# Fitting a minibinder to a ribonuclease P protein, mutation by mutation

A phenylalanine sits on a helix of the ribonuclease P protein component from Candidatus Yanofskybacteria, an oily ring amid lysines and arginines. The site around it takes in that helix, neighbouring strands and a positively charged loop. Here we follow a 63-residue, three-helix minibinder as its side chains are varied against this surface. None of these binders has been made or tested, so all structures and binding effects are computed predictions.

Target sequence: MALPLKNRLKTERDFKNVFRKGKTVSSGLLFCKILQKELAASRFGFIVPARKFPLAVGRNKIKRILSEAVLAELPNIREGWDIIVGLQDKHKNREELIADLVKVLRKAGLIK

Starting binder sequence: DDEDERDEFLFLYHLFLDIRKKNPGLTEEEVFNQALDAFFDGDGPSNPRAIRAARRFLRKFLQ

Folding the sequences together gives this model.
């Protein structure tokens, strides 16, 4: 299952904007960059670096797990943000990734 | 692929920003060098082309 298009961070310029202007919050395996936007649906982008995760299938699987976890939490996530979630360390399993996603979003103040 | 390359360079930028925040007394060049060391995971400078490409990206991105 995939995030709706309105909730996807799309362009390289958008990613650069969030990195340049956004606030960084880290928790466990994840970091996130958050940039407040005006009255709009929150948009999510995901970063999984190949240098730490060399197999493309593995990177795509991680991005899918994170995007599905965001989708499940979406009713509880504040609107009006551009958010990039990045994986910075090796995970044990799917459940650990999902738990860390919720933690980093809560630490960032994005959970209602 | 383009998404993989984007992710690599944005991760390098994340390392740069993190090092700069934690070390406000360092020059930009010193922060670059530390970010590159962390990015290559201590594998050393055995690929000078990769190092030059990473530095070029960071300078462009920081504009």
């Amino acid at each position: 299952m995939a995030l709706p298009l309105k909730n996807r961070l799309k362009t390289e310029r958008d990613f650069k904007n969030v990195f340049r202007k956004g606030k960084t919050v880290s928790s466990g395996l994840l970091f996130c960059k958050i940039l407040q936007k005006e009255l709009a649906a929150s948009r999510f982008g995901f970063i999984v670096p190949a240098r730490k995760f060399p197999l493309a299938v593995g990177r795509n699987k991680i991005k899918r797990i994170l995007s599905e976890a965001v989708l499940a939490e979406l009713p509880n996530i504040r609107e009006g943000w551009d958010i990039i979630v990045g994986l910075q360390d090796k995970h044990k399993n799917r459940e650990e990734l999902i738990a860390d996603l919720v933690k980093v979003l809560r630490k960032a103040g994005l959970i209602k | 692929d383009d998404e993989d390359e984007r992710d690599e360079f944005l991760f390098l930028y994340h390392l740069f920003l993190d090092i700069r925040k934690k070390n406000p007394g360092l020059t930009e060049e010193e922060v670059f060098n530390q970010a590159l060391d962390a990015f290559f995971d201590g594998d050393g400078p055995s690929n000078p082309r990769a190092i030059r490409a990473a530095r070029r990206f960071l300078r462009k991105f920081l504009q």

The ring belongs to target Phe19. In the starting binder, helix 1 lays Leu10 and Tyr13 against it, while Asp7 and Glu8 hydrogen-bond to the backbone of the target loop running from Val48 to Lys52. Binder helix 2 meets target Arg51, and helix 3 reaches target Lys16 and Phe19. Each mutant is compared with the parent, the best design so far, and its mutations are carried forward only if it does better.

## Mutant 1: L10M and F61H

Relative to the parent, L10M with F61H is likely detrimental to binding. In helix 1, binder Met10 keeps the leucine's contacts with target Phe19 and Ile47 but trades Phe15 for Lys16. In helix 3, binder His61 still meets target Lys16 but lets go of Phe19. Poorer cover of the target's rings may be the cost, and the parent stays.

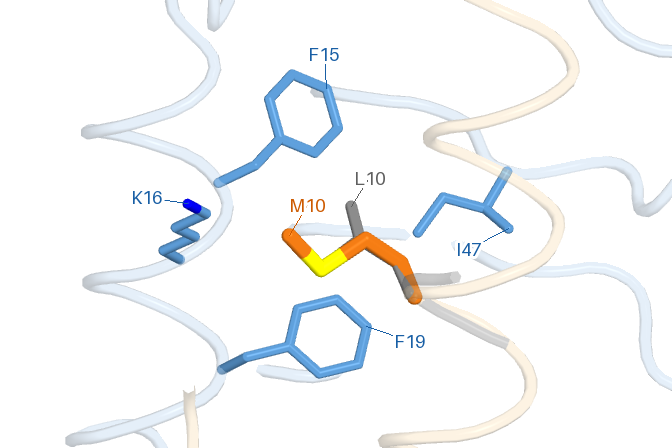
L10M beside target Phe15, Lys16, Phe19 and Ile47, with the old side chain gray, the new one orange and target residues blue. These views use one predicted model apiece and draw its polar contacts as dashes; only those that persist from model to model count as bonds in the text.

## Mutant 2: D7E and E8D

Binding under D7E and E8D is predicted to be preserved. Binder Glu7 no longer rests on target Ile47, and binder Asp8 gives up the salt bridge to target Arg51. Both acids still hydrogen-bond to the target loop's backbone, which may matter more than their length. With no gain, the pair is set aside.

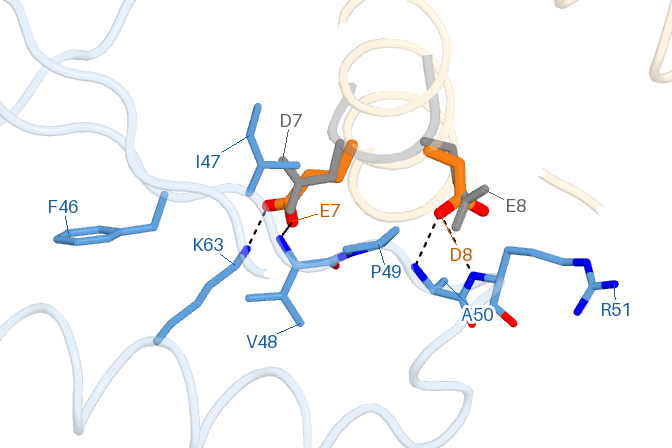
E8D and D7E with target Ile47, Val48, Ala50, Arg51 and Lys63.

## Mutant 3: D7S and F39D

Our model suggests that D7S with F39D severely hinders recognition of the target. The mutant has no reliable placement, so we reason from the parent. Serine cannot replace binder Asp7's salt bridge to target Lys63, and aspartate removes the helix 2 ring that lies against target Arg51. Either loss could be responsible, and neither mutation is kept.

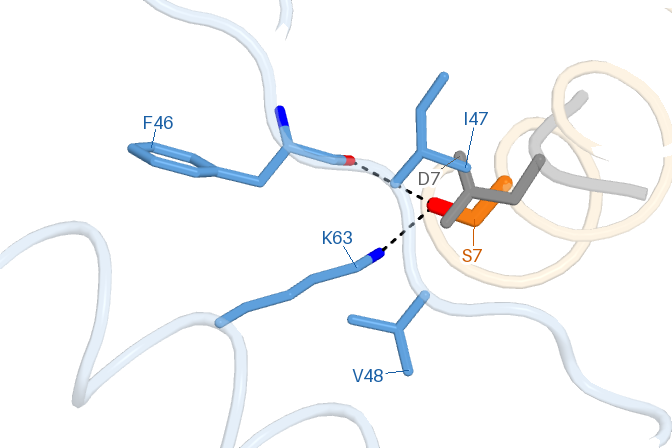
D7S with target Phe46, Ile47, Val48 and Lys63.

## Mutant 4: D1S and E8D

D1S with E8D is expected to be beneficial for binding. Binder position 1 makes no lasting contact as either residue. Binder Asp8 retains the hydrogen bonds to the backbone of target Ala50 and Arg51, while shedding the glutamate's salt bridge and some packing. A shorter acid may be easier to hold in place, but the contacts do not explain the gain. This mutant becomes the parent.

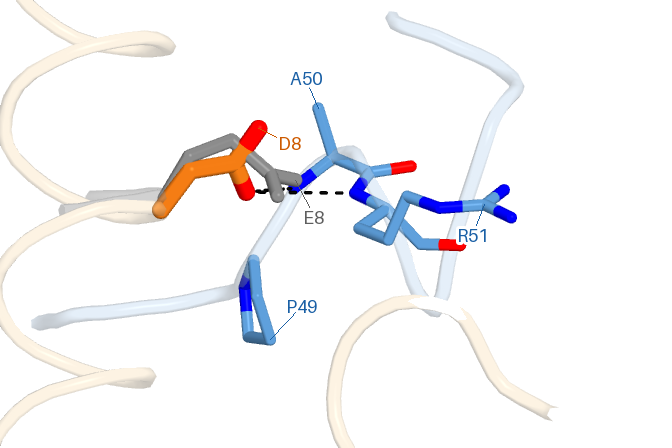
E8D with target Pro49, Ala50 and Arg51.

## Mutant 5: D4R and D8W

Modelled binding under D4R and D8W is greatly impaired. In the binder's opening loop, Arg4 turns a salt bridge with target Arg59 into a meeting of like charges. Binder Trp8 loses the backbone hydrogen bonds and finds no stable contact in their place. Both changes plausibly clash with the needs of this basic surface, and both are dropped.

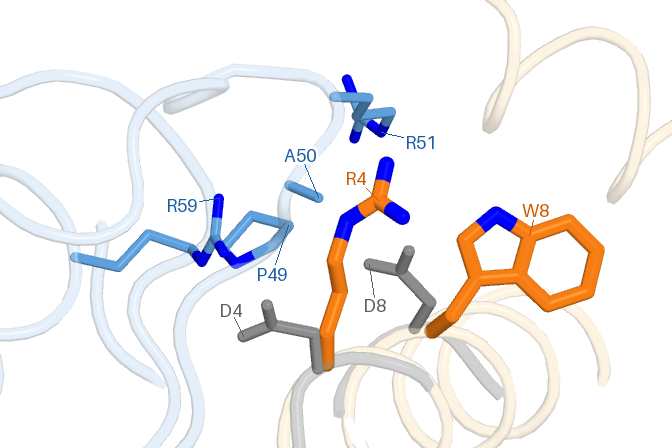
D4R and D8W with target Pro49, Ala50, Arg51 and Arg59.

## Mutant 6: F11K and F40L

The model suggests that F11K with F40L sharply hinders recognition, leaving the binder's position uncertain. In the parent, Phe11 nestles among target Phe31, Pro49, Lys52 and Gln88, and Phe40 lies against target Arg51. A lysine would bring charge into a partly oily patch already bordered by a positive residue, though the loss of the ring at binder position 40 may contribute too. The parent stands.

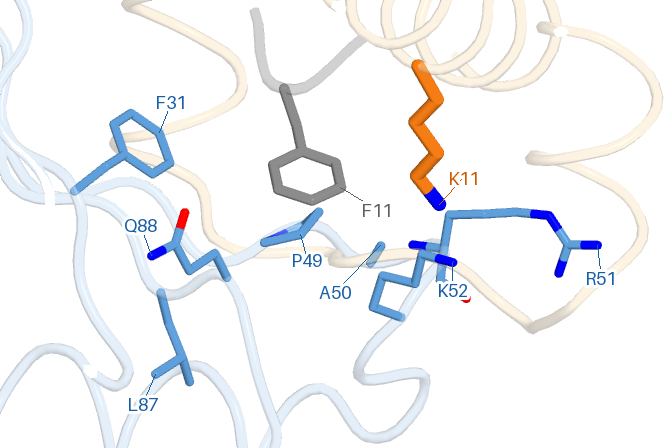
F11K, laid onto the parent's pose, with target Phe31, Pro49, Lys52 and Gln88.

## Mutant 7: D7M and F40N

D7M with F40N is likely neutral for binding. Binder Met7 only grazes the target, losing the hydrogen bond to Val48 and the salt bridge to Lys63. Binder Asn40 adds a hydrogen bond to target Arg51, and helix 3 gains contacts with target Glu12 and Lys16. These gains may offset the losses, so the acid at position 7 appears replaceable in this setting. Neither mutation goes forward.

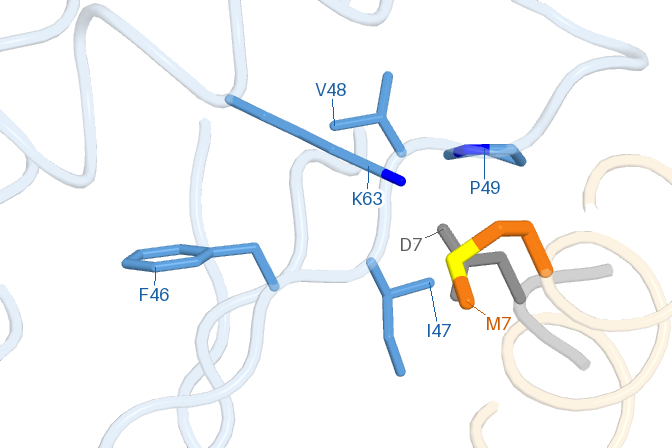
D7M with target Phe46, Ile47, Val48 and Lys63.

## Mutant 8: L10V and F39Y

Binding under L10V and F39Y is predicted to be badly impaired, and no dependable complex emerges. Valine is shorter than leucine and less suited to a helix, so it may fail to span target Phe15, Phe19 and Ile47. The tyrosine's added hydroxyl, near target Arg51, cannot be cleared of blame. The pair is discarded.

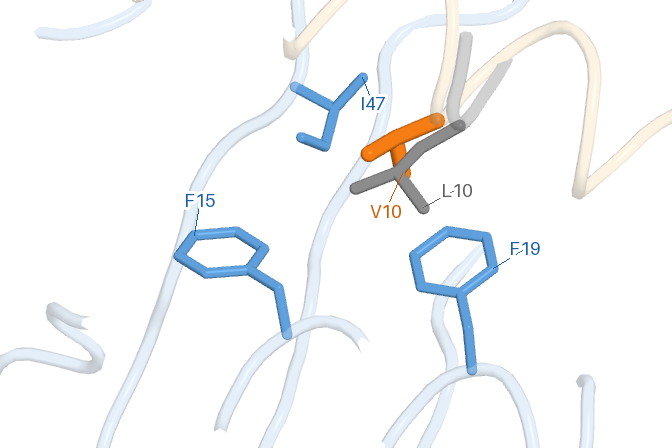
L10V with target Phe15, Phe19 and Ile47.

## Mutant 9: R6F and A38L

Our model suggests that R6F with A38L has little effect on recognition. Binder Phe6 keeps the contact with target Phe15, adds Glu12 and removes a positive charge from beside target Lys63. In helix 2, however, binder Leu38 loses the alanine's backbone hydrogen bond to target Lys52. The effects may cancel or may both be small, and the parent is unchanged.

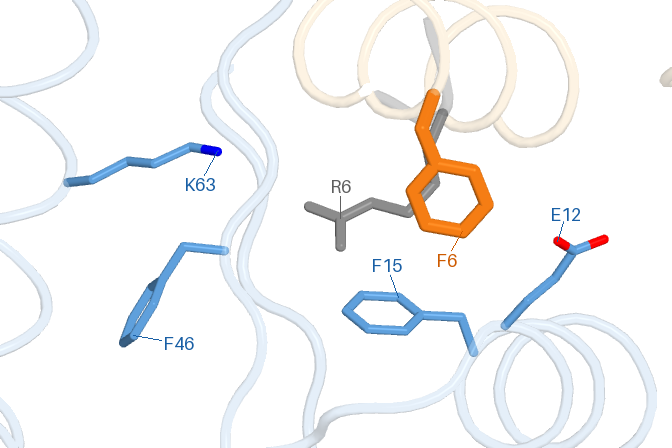
R6F with target Glu12, Phe15, Phe46 and Lys63.

## Mutant 10: R6F, L10F, V31T and F61L

Together, R6F, L10F, V31T and F61L are likely beneficial for binding. Binder Phe10 holds the leucine's partners, target Phe15, Phe19 and Ile47, and extends to Glu12 and Lys16. A turn away, binder Phe6 again meets target Glu12 and Phe15. Binder Leu61 keeps target Lys16 but releases Phe19 and Arg20, while binder position 31 stays out of the interface.

Broader aromatic cover of the target helix is a reasonable explanation, although no mutation is isolated. All four pass into the new parent.

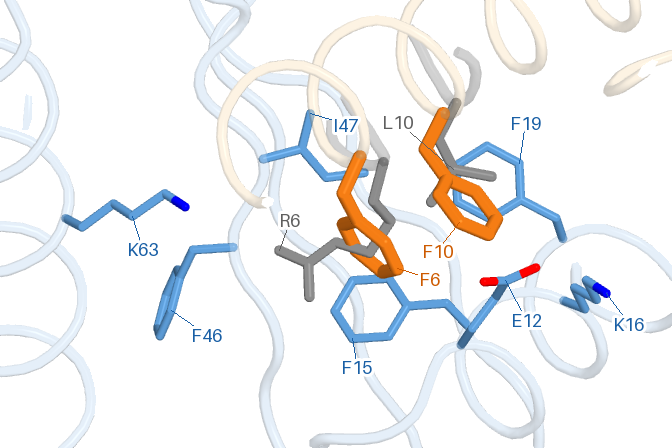
L10F and R6F with target Glu12, Phe15, Lys16, Phe19 and Ile47.

## Mutant 11: F10V and F40L

Computed binding under F10V and F40L is severely impaired, with no trustworthy pose. Valine probably cannot fill the space that binder Phe10 occupies against the target helix, and leucine removes a ring beside target Arg51. Each mutation has appeared in an earlier steep decline, but never alone. We keep the parent.

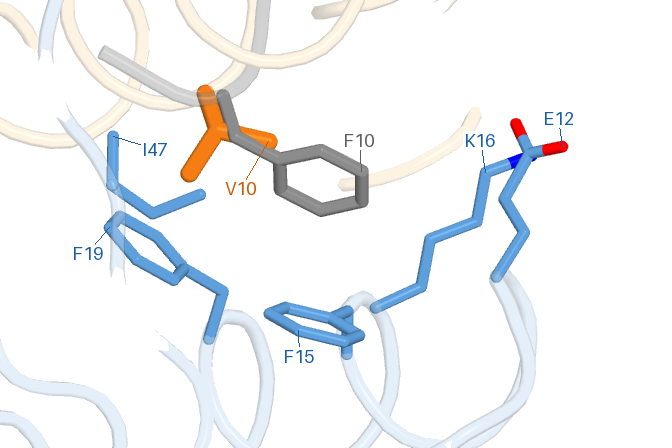
F10V with target Glu12, Phe15, Lys16, Phe19 and Ile47.

## Mutant 12: F10D and K60Q

The model indicates that F10D with K60Q strongly hinders recognition, and it cannot settle on a complex. Aspartate would press a charge against target Phe15, Phe19 and Ile47, where giving up its surrounding water should be costly. Glutamine also removes binder Lys60's salt bridge to target Glu12. Both are left behind.

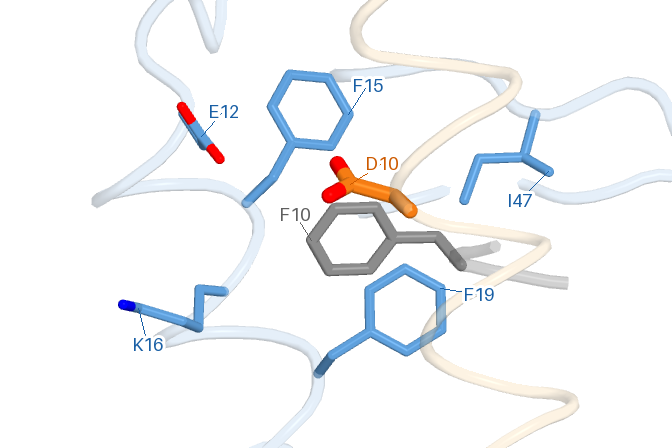
F10D with target Phe15, Phe19 and Ile47.

## Mutant 13: F6I, F11Q, Y13K and D43N

The combination of F6I, F11Q, Y13K and D43N is likely very detrimental to binding. It strips three rings from helix 1, including those facing target Phe15 and Phe31, and neutralizes binder Asp43, a loop residue that pairs with target Arg51. Without a credible pose, the damage cannot be apportioned. The parent remains.

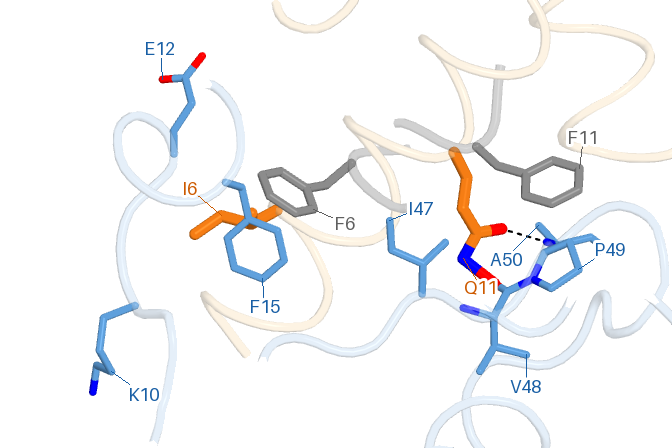
F11Q and F6I with target Glu12, Phe15, Ile47 and Pro49.

## Mutant 14: E3L and D8A

Binding under E3L and D8A is expected to be much weaker. Binder Leu3 loses the salt bridge to target Lys63. Binder Ala8 merely brushes target Pro49 and has no side-chain oxygen to accept the loop's backbone hydrogen bonds. Binder Phe10 also slips off target Ile47, suggesting that these acids help seat the whole helix. Neither mutation is retained.

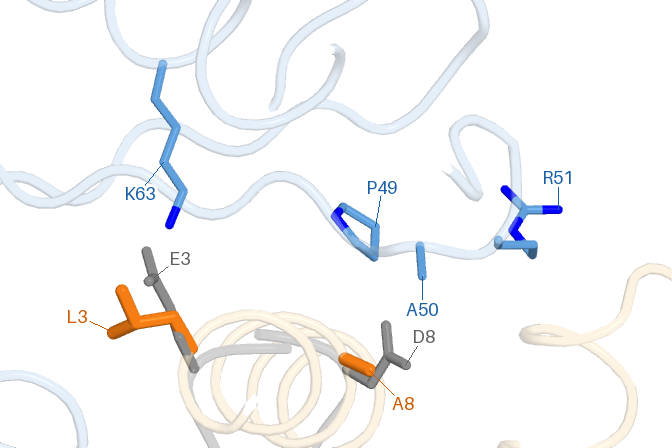
D8A and E3L with target Pro49, Ala50, Arg51 and Lys63.

## Mutant 15: Y13H and D43F

Our model suggests that Y13H with D43F greatly hinders recognition, and the mutant's placement is unresolved. Histidine offers target Phe19 a smaller, more polar ring than tyrosine does, while phenylalanine cannot form a salt bridge with target Arg51. Either could account for the decline, and the parent carries on.

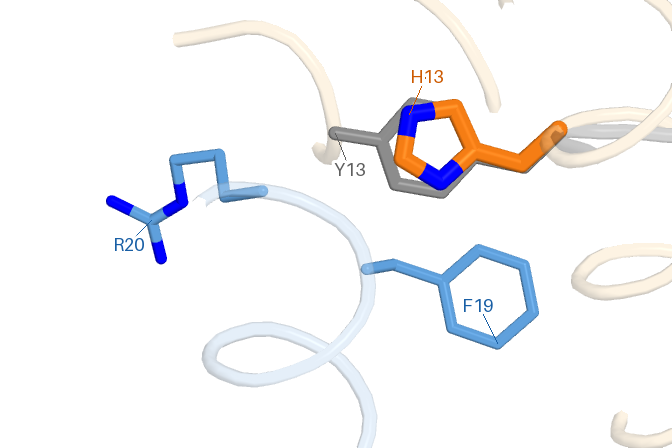
Y13H with target Phe19 and Arg20.

## Mutant 16: D8Y, F10Q, F39A and D43G

Relative to the parent, D8Y, F10Q, F39A and D43G are likely highly detrimental to binding. No convincing pose is found. The binder loses the acid that grips the target loop, the ring that covers target Phe15 and Phe19, and both a ring and a charge partnering target Arg51. Both ends of the interface presumably suffer, and the set is rejected.

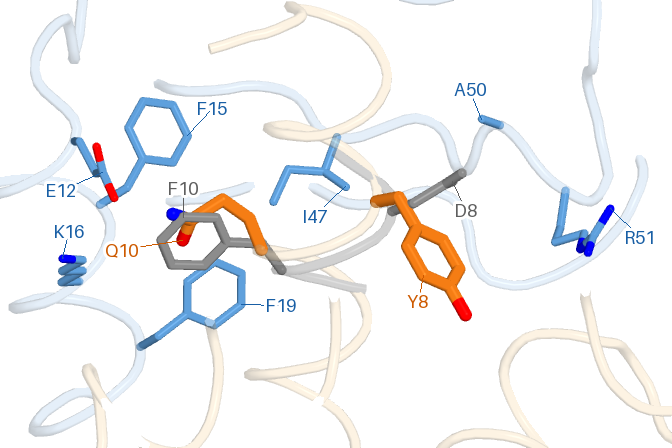
F10Q and D8Y with target Phe15, Phe19, Ile47, Ala50 and Arg51.

## Mutant 17: D4F and F57R

Binding under D4F and F57R is predicted to be improved. In helix 3, binder Arg57 forms a salt bridge with target Glu12, which the phenylalanine only skimmed, and binder Lys60 relinquishes that pairing. Binder Phe4 makes no lasting contact, giving up target Ala50 and Arg59, and binder Asp8 loses its bond to the backbone of target Arg51.

Arginine may be the better-placed partner for the target's acid, but with these losses the contacts explain the gain only in part. Both mutations enter the new parent.

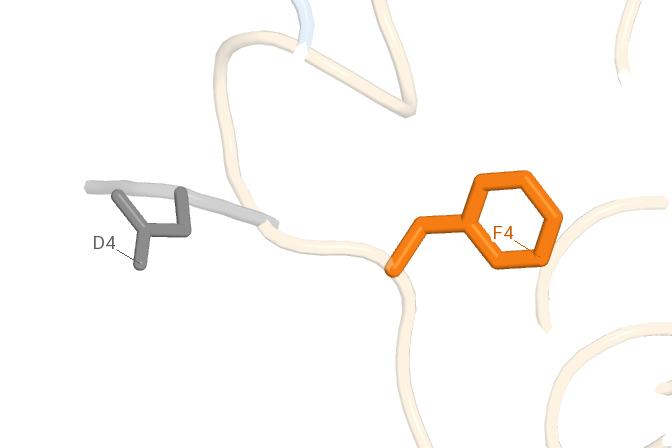
D4F, with the old binder laid onto the new pose and no target residue near enough to draw.

## Mutant 18: K60R and Q63R

The model suggests that K60R with Q63R leaves recognition essentially unaffected. Binder position 60 has no persistent partner before or after, and the terminal position 63 stays at the fringe of target Arg20. The added arginines seem to have little to engage, and they are not adopted.

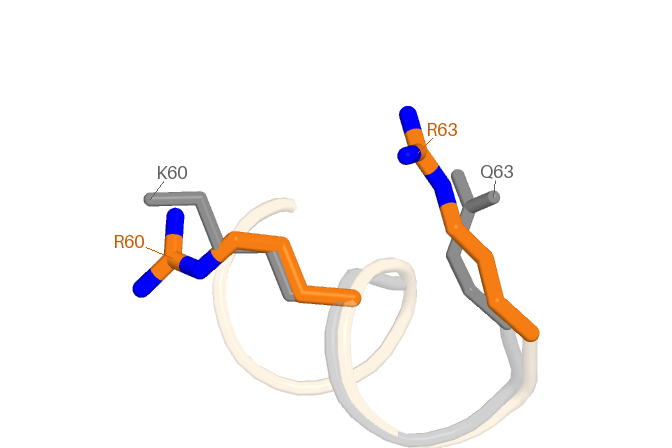
Q63R and K60R, with no target residue close enough to be shown.

## Mutant 19: F6R, L17F, F40Y and D43N

F6R, L17F, F40Y and D43N are together likely very harmful to binding. Binder Arg6 abandons target Glu12 and Phe15 and puts a positive charge near Lys63. Binder Asn43 loses the salt bridge to target Arg51, which binder Tyr40 scarcely reaches, and binder His14 loses its hold on target Lys33. New packing of binder Phe17 against target Phe19 and Arg20 apparently cannot compensate, so the parent is retained.

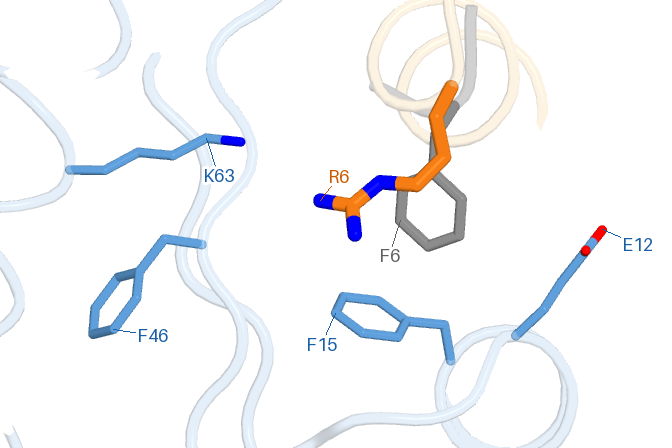
F6R with target Glu12, Phe15, Phe46 and Lys63.

## The resulting design

The best design is mutant 17, predicted to bind far better than the starting binder. It carries D1S, D4F, R6F, E8D, L10F, V31T, F57R and F61L, and its interface is modelled with confidence.

Final binder sequence: SDEFEFDDFFFLYHLFLDIRKKNPGLTEEETFNQALDAFFDGDGPSNPRAIRAARRRLRKLLQ

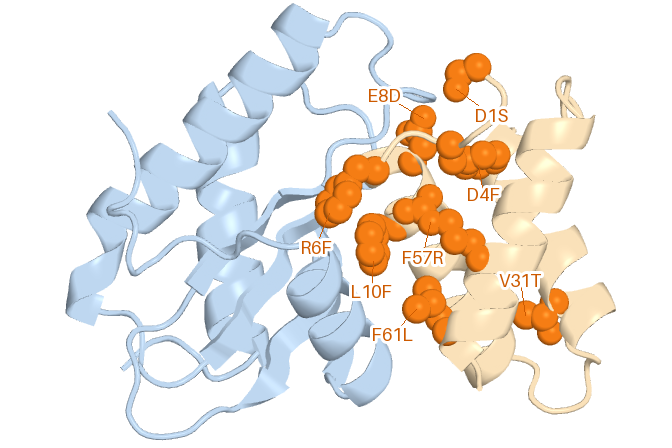
The final complex, with the target pale blue, the binder pale orange and side chains that differ from the start as orange spheres.

## What this target wants from a binder

Every mutant combines several changes, so preferences at single positions are inferences. The predictions favor an aromatic face on binder helix 1. Binder Phe6, Phe10 and Tyr13 cover the target helix around Phe15 and Phe19, binder Phe11 sits against target Phe31 and Pro49, and binder His14 joins target Phe19 and Phe31 while hydrogen-bonding to Lys33. Position 10 fares best with phenylalanine and also accommodates leucine.

Around that face, the predictions favor well-placed polar partners. Binder position 8 calls for an acid, aspartate in the best design, to accept hydrogen bonds from the target loop's backbone. Binder Asp7 links target Val48 and Lys63, although mutants with glutamate or methionine there hold level. Target Arg51 is well served by a ring at binder position 39, an acid at 43 and a backbone hydrogen bond from 40, while target Glu12 pairs with an arginine at binder position 57.

The predictions disfavor mutants that put small or polar residues at binder position 10, replace the rings at 11, 13 or 39, remove the acids at 8 or 43, or introduce positive charge beside target Arg59 or Lys63.